# Designing a minibinder against a PaaI family thioesterase

Target, a PaaI family thioesterase: MDGGGENLGGPQLVTEGEWAGWRTWRGSDPFEDQSGPFYFRDEDDGTVRCAFRAEKKHMNGGGFMHGGCMMTFADFCLFAIGWKALKDTRAVTVSLNGEFVGPAAVGDLIEATGEIVRDGGSLLFVRGVLSTGGRAMLSFSGVVKKIRSR

Starting minibinder: GDDAIDAFVDAAEDFLRDFLEDGPEFGFLVFDLSEDDDDPDGDDVVMVTLTRIDPDDDDSIRVAVTIYLDDVLQNYNMNVSEFRDFLRDLRR

This is the structural model for those sequences.
């Protein structure tokens, strides 16, 4: 649930299949239901890992992952990495910056790791890297604005 | 104030030097512009990312600077030479 406002339902824990133990907003985010599904989980070291499996629908005309797909997933990662900091508030993306450094193709496992750089009063600053097979694809950073009533 | 900007410029110059010497793929600096603790929940911050595109060419390094100050968000994308100029201009 990204880029548009509300994350009030919280992520669902996946209980079956290859993504068992991961979390997702599937069913709660119409855009990500079409562009994903995307998943994340808390790691033992306190970091958050995000992932999905690349499919044909994610590709550009040349057979490599569309840059827009990488940015869509990076936007998801801002909220997934920050999910505990954002769980009781509405939030919107106000900035997302990325440098494309490598490709991906159908069948690749796309992963992201990152960190909250600053959790301020109204803004959450996040950075991360998308990778596949240990090869970097996108370096990203973003700013999420917390929306709260007085 | 001006002291926070000077401190940021010093930190950013050190950060860039270390990045160039050490050669990592990515570098990340965040700097708190609210140095006086007048706003303990303050969002005044500079975030700098460095991305090495070609490991053999420092001219390929991309610099992204995000500044949130006084409720204004600014984003800059530049190379290393432009970043040095940017830092010099901030100190004036």
């Amino acid at each position: 649930m990204d880029g548009g406002g509300e994350n009030l339902g919280g992520p669902q824990l996946v209980t079956e299949g290859e993504w068992a133990g991961w979390r997702t907003w599937r069913g709660s985010d119409p855009f990500e239901d079409q562009s994903g599904p995307f998943y994340f989980r808390d790691e033992d070291d306190g970091t958050v890992r995000c992932a999905f499996r690349a499919e044909k629908k994610h590709m550009n005309g040349g057979g490599f992952m569309h840059g827009g797909c990488m940015m869509t997933f990076a936007d998801f990662c801002l909220f997934a990495i920050g999910w505990k900091a954002l769980k009781d508030t509405r939030a919107v993306t106000v900035s997302l910056n990325g440098e494309f450094v490598g490709p991906a193709a159908v069948g690749d496992l796309i992963e992201a790791t990152g960190e909250i750089v600053r959790d301020g009063g109204s803004l959450l600053f996040v950075r991360g890297v998308l990778s596949t097979g240990g090869r970097a694809m996108l370096s990203f950073s973003g700013v999420v604005k917390k929306i709260r009533s007085r | 104030g001006d002291d926070a900007i000077d401190a940021f410029v010093d930190a950013a110059e050190d950060f860039l030097r270390d990045f160039l010497e050490d050669g990592p793929e990515f570098g990340f600096l965040v700097f708190d512009l609210s140095e006086d603790d007048d706003d303990p929940d303050g969002d005044d911050v500079v975030m700098v990312t460095l991305t090495r595109i070609d490991p053999d060419d420092d001219d390929s390094i991309r610099v992204a600077v995000t500044i949130y100050l006084d409720d204004v968000l600014q984003n800059y994308n530049m190379n290393v030479s432009e970043f040095r100029d940017f830092l010099r201009d901030l100190r004036r």

All structures and binding effects described here are computed, not measured.

## 1. V45A

V45A improves predicted binding. In the binder's second strand, valine packs against target F125, and alanine keeps that contact with less bulk. Nearby, binder D43 shifts its packing from target G120 to G121. The smaller side chain may let this region settle more comfortably. The variant becomes the baseline.

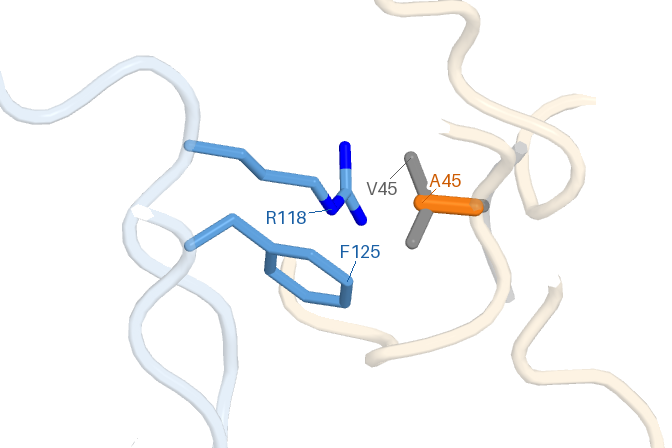
V45A near target R118 and F125, with the old side chain gray, the new one orange and target residues blue. Here and below, any dashes link polar atoms that lie close in one sampled model; the text follows the consensus of the predictions, so the two can differ.

## 2. D43E

With D43E, predicted binding is reduced. This binder loop aspartate hydrogen-bonds to the backbone of target G121, S122 and L123, and to the S122 side chain. Glutamate keeps much of this and adds a backbone hydrogen bond to target R118, but loses L123. Binder D41 also loses its backbone bond to G121, and binder D32 its packing on R118. The charge is the same, so the extra length probably spoils the fit. D43 stays.

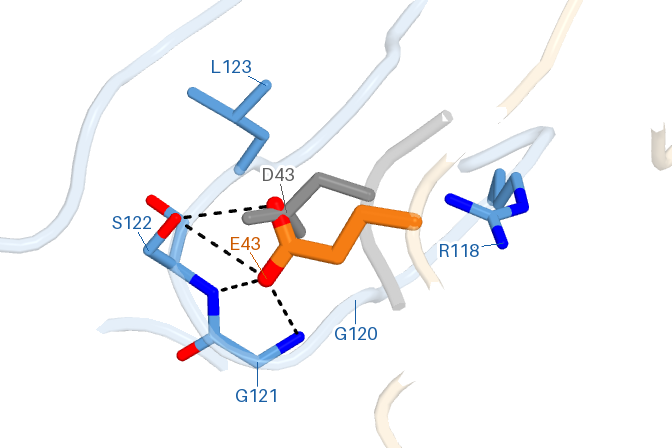
D43E with target R118, G120, G121, S122 and L123.

## 3. P24D

P24D leaves predicted binding essentially unchanged. Neither residue makes a lasting target contact from this binder loop, which may explain why such different chemistry matters so little. The baseline keeps proline.

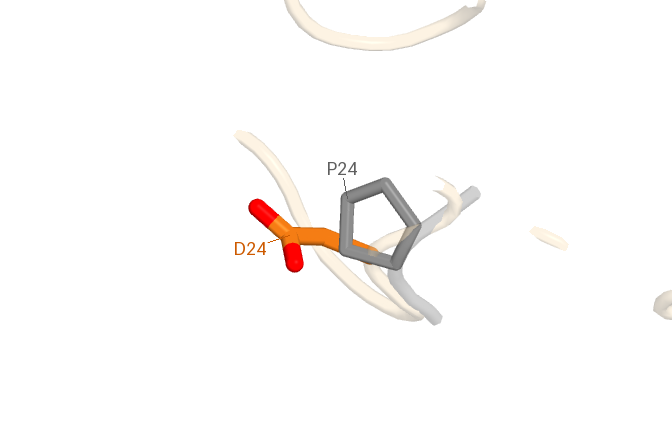
P24D, with no target residue close enough to be drawn.

## 4. F28Q and A45V

Together, F28Q and A45V reduce predicted binding. In the binder's first strand, F28 packs on target V117 and R127, whereas glutamine reaches only R127. The restored V45 touches target R118 as well as F125, and binder V30 also gains R118. Valine has already fared worse than alanine at 45, so glutamine cannot be assigned the blame. Neither substitution is kept.

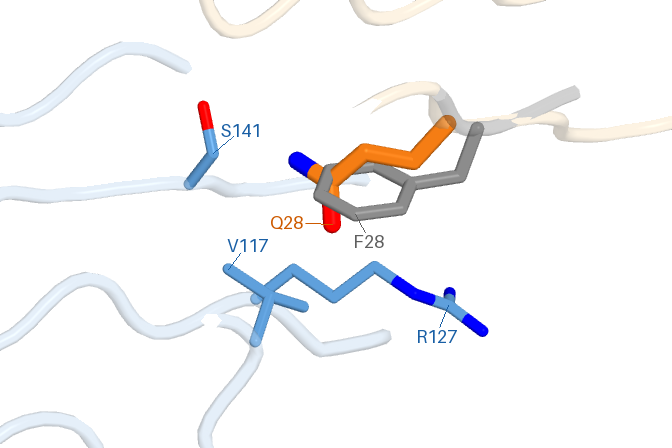
F28Q with target V117, R127 and S141.

## 5. F28N and T49N

Predicted binding is improved by F28N with T49N. Asparagine at 28 retains target R127 and gives up V117. In the second strand, T49 only grazes target S139 and S141, but N49 hydrogen-bonds to S139 and packs on S141. Binder T51 also gains a hydrogen bond and packing with S139, while binder V30 picks up target R118.

An amide is a natural partner for serine hydroxyls, so better polar pairing is a plausible explanation, although neither substitution is tested alone. Both enter the baseline.

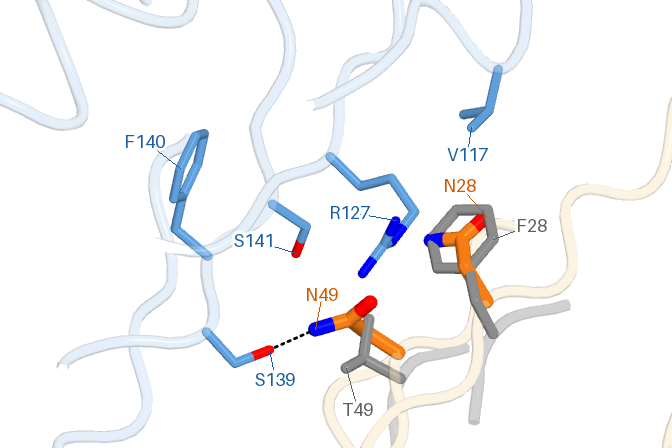
F28N and T49N with target V117, R127, S139, F140 and S141.

## 6. L73Y

The substitution L73Y reduces predicted binding. Leucine, in the binder's fourth strand, lightly brushes target V94 and S95, while tyrosine packs on V94 and L123. The added contact does not explain the loss, though the large ring may be awkward to accommodate. Leucine remains.

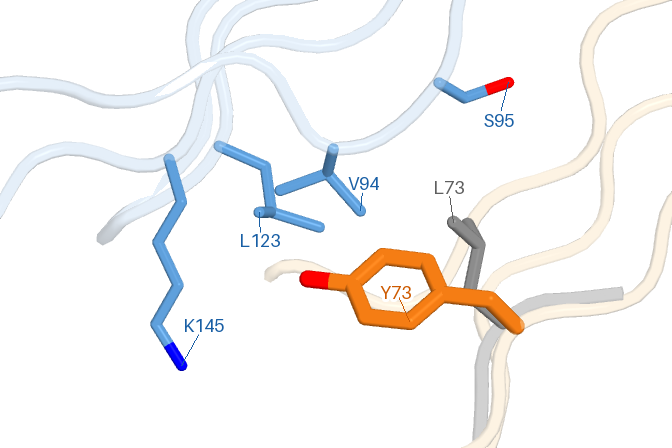
L73Y with target V94, S95, L123 and K145.

## 7. F26I

Predicted binding is reduced when F26I is introduced. From the first strand, phenylalanine covers target V129, A136 and S139. Isoleucine is also hydrophobic but misses A136, suggesting that this patch needs the ring's breadth and reach. F26 is retained.

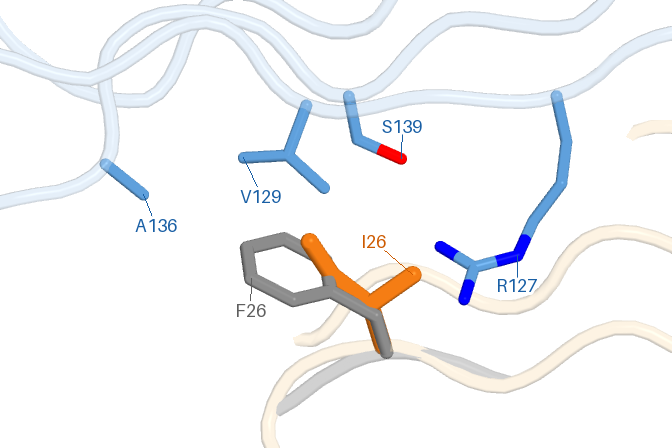
F26I with target R127, V129, A136 and S139.

## 8. D44W and N49R

D44W combined with N49R greatly reduces predicted binding. In the binder loop, D44 grazes target R118, and tryptophan finds no steady partner. Arginine at 49 replaces asparagine's hydrogen bond to S139 with bonds to the target backbone at N97 and S139 and to S141, and it packs on F140 and S141. Binder N77 gains a hydrogen bond to target E99.

The loop, however, loosens. Binder G42 loses its backbone bond to R118, and D43 loses its packing on target G121 and its bond to the S122 backbone. These losses may outweigh the gains, but the two substitutions cannot be separated. Both are discarded.

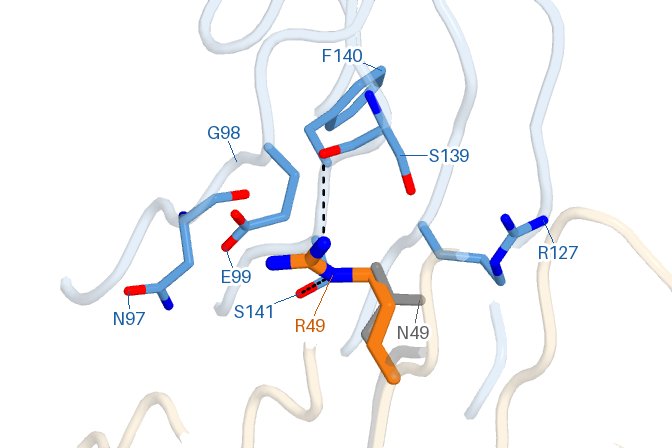
N49R with target N97, G98, E99, R127, S139, F140 and S141.

## 9. M47T

A large reduction in predicted binding follows M47T. Methionine extends from the second strand onto target F125 and S141, while the short, branched threonine touches only F125. Binder V30 also loses target V117, and binder A45 loses F125. Methionine thus appears to support the packing around it, and it stays in the baseline.

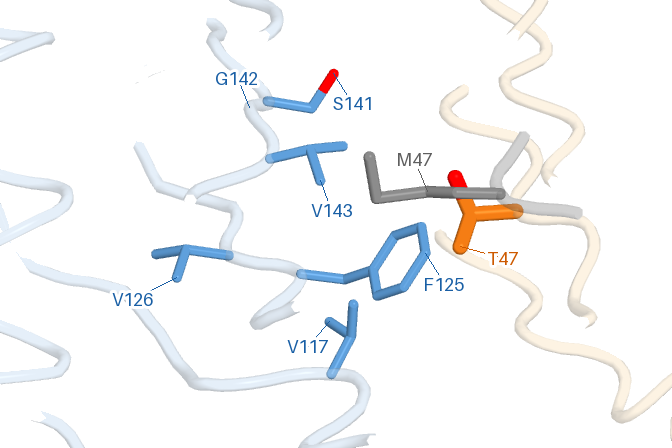
M47T with target V117, F125, V126, S141, G142 and V143.

## 10. D41T

Predicted binding is about the same with D41T. In the baseline, this loop aspartate is only in light contact with target G121. Threonine forms a backbone-to-backbone hydrogen bond there, and binder N77 gains a bond to target E99. A main-chain bond needs no particular side chain, which may explain the tolerance. The substitution is not adopted.

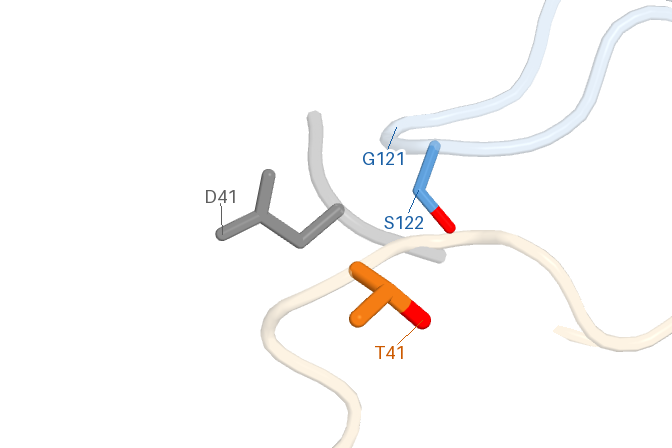
D41T with target G121 and S122.

## 11. M47R

M47R sharply reduces predicted binding. Where methionine packs on target F125 and S141, arginine yields no reliable model of the complex, so its contacts cannot be read. Burying a charge here is probably costly. Taken with the threonine variant, this suggests that the site needs both length and nonpolar character. M47 is kept.

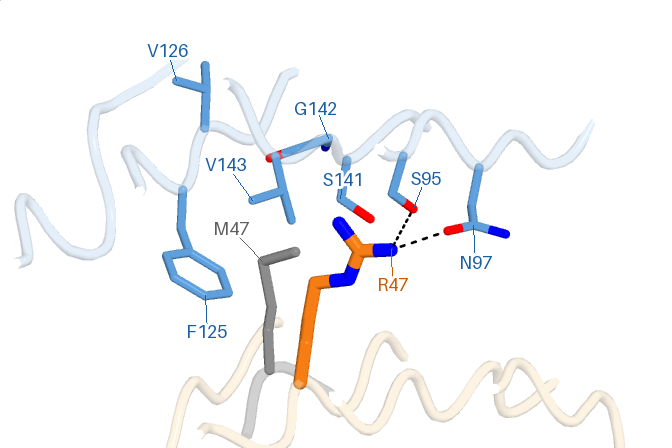
M47R with target S95, N97, F125, V126, S141, G142 and V143.

## 12. A64L

For A64L, predicted binding is reduced. Alanine in the third strand scarcely reaches target N97, whereas leucine packs against it. Pressing a hydrophobic group onto a polar amide may crowd it or shield it from water without supplying a hydrogen bond. The baseline retains alanine.

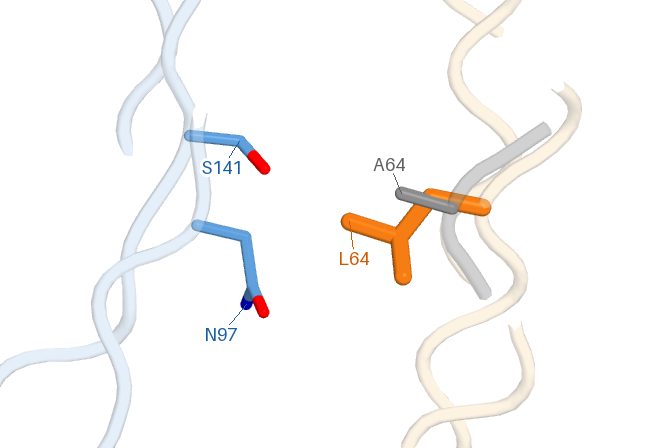
A64L with target N97 and S141.

## 13. D43L

D43L leaves predicted binding much reduced. Aspartate's hydrogen bonds and packing with target G121, S122 and L123 all disappear, and leucine merely skims target R118. Leucine has a similar branched shape but no side-chain oxygen to accept hydrogen bonds. Alongside D43E, this implies that both polarity and short reach matter. Aspartate stays.

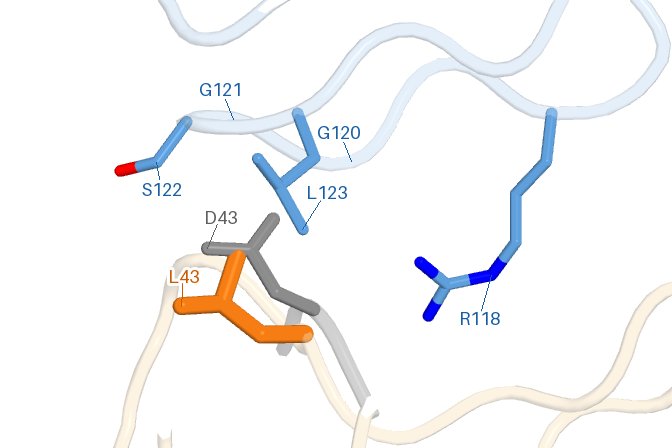
D43L with target R118, G120, G121, S122 and L123.

## 14. L73D

Predicted binding is strongly reduced by L73D. Leucine lies lightly against target V94 and S95, and aspartate keeps only a faint contact with V94. Binder N28 gains packing on target V117. These small changes hardly explain the size of the loss. A charge may be unwelcome beside valine, or aspartate may weaken the binder's strand. Leucine, preferred to both tyrosine and aspartate, is retained.

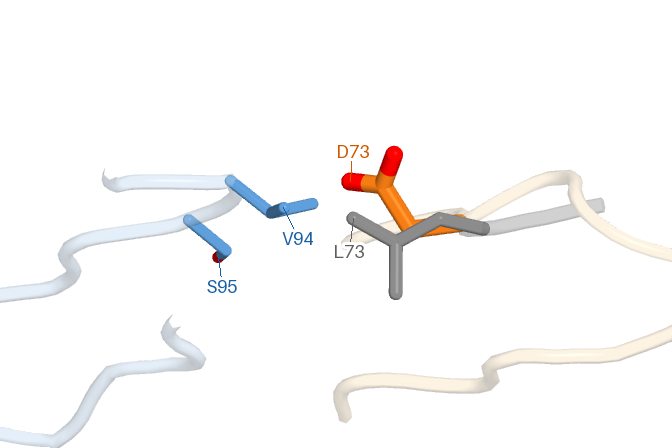
L73D with target V94 and S95.

## 15. R62H and N77Q

The pair R62H and N77Q reduces predicted binding. In the third strand, R62 packs on target E99, and histidine both packs and hydrogen-bonds there. In the fourth, N77 is barely in contact with target N97 and E99, while glutamine bonds to N97. Binder T51 gains a bond to E99 but loses its packing on target S139.

The new hydrogen bonds may not repay the loss of arginine's positive charge beside a glutamate, though neither substitution is isolated. The baseline takes neither.

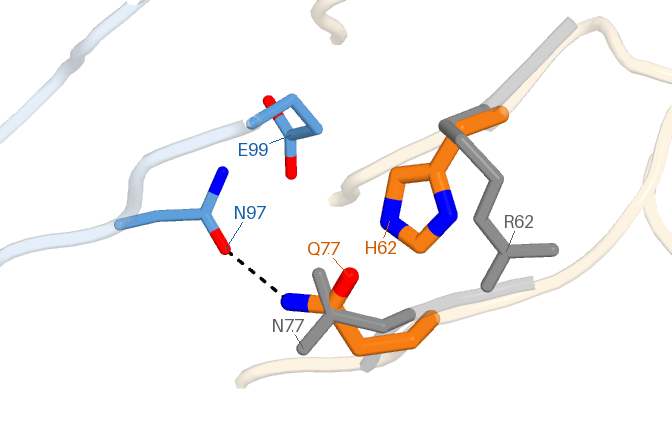
R62H and N77Q with target N97 and E99.

## 16. D71G

With D71G, predicted binding is improved. Neither residue in this binder loop makes steady contact with the target, although binder D43 gains a backbone hydrogen bond to target R118. The benefit is presumably indirect: glycine permits backbone angles that other residues find costly, and may ease the turn. This substitution is carried forward.

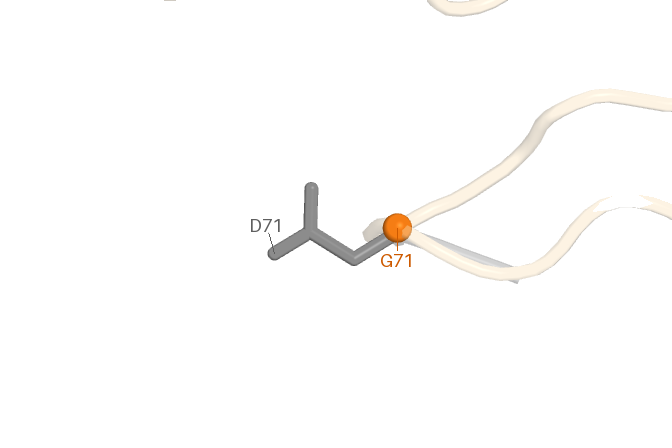
D71G, with no target residue near enough to be drawn.

## The final design

The best design carries F28N, V45A, T49N and D71G. Its predicted binding is greatly improved over the start, and its interface is modelled with confidence.

Final sequence: GDDAIDAFVDAAEDFLRDFLEDGPEFGNLVFDLSEDDDDPDGDDAVMVNLTRIDPDDDDSIRVAVTIYLDGVLQNYNMNVSEFRDFLRDLRR

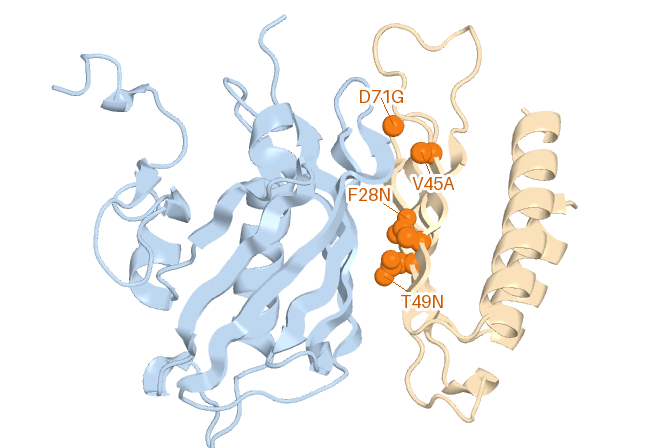
The final complex, with the target pale blue, the binder pale orange and side chains that differ from the start as orange spheres.

## What this target wants from a binder

The predictions favor nonpolar side chains of the right size against the target's strands. Binder M47 supplies a long, flexible chain over target F125 and S141, with a small alanine beside it at 45. Binder F26 spreads a ring across target V129, A136 and S139, and a medium-sized leucine suits position 73, by target V94. Binder V30 on target V117 and Y68 on target L123 add packing, though neither is varied.

They also favor well-placed polar groups. Binder D43 offers a short carboxylate to the target's G121–L123 loop, with neighboring backbone groups bonding to target R118 and G121. Binder N49 and T51 pair with target S139, and binder N75 with target S95 and N97. Salt bridges join binder D32 to target R118 and binder R62 to target E99. Asparagine at 28 is favored as a pair with N49, and glycine is preferred at 71, away from the target.

The changes to avoid, on these predictions, are a longer or nonpolar residue at 43, a short polar or charged one at 47, a smaller hydrophobe at 26, added bulk at 45 or 64, and a large ring or negative charge at 73. Extra contacts alone are a poor guide, since several variants gain them while predicted binding falls.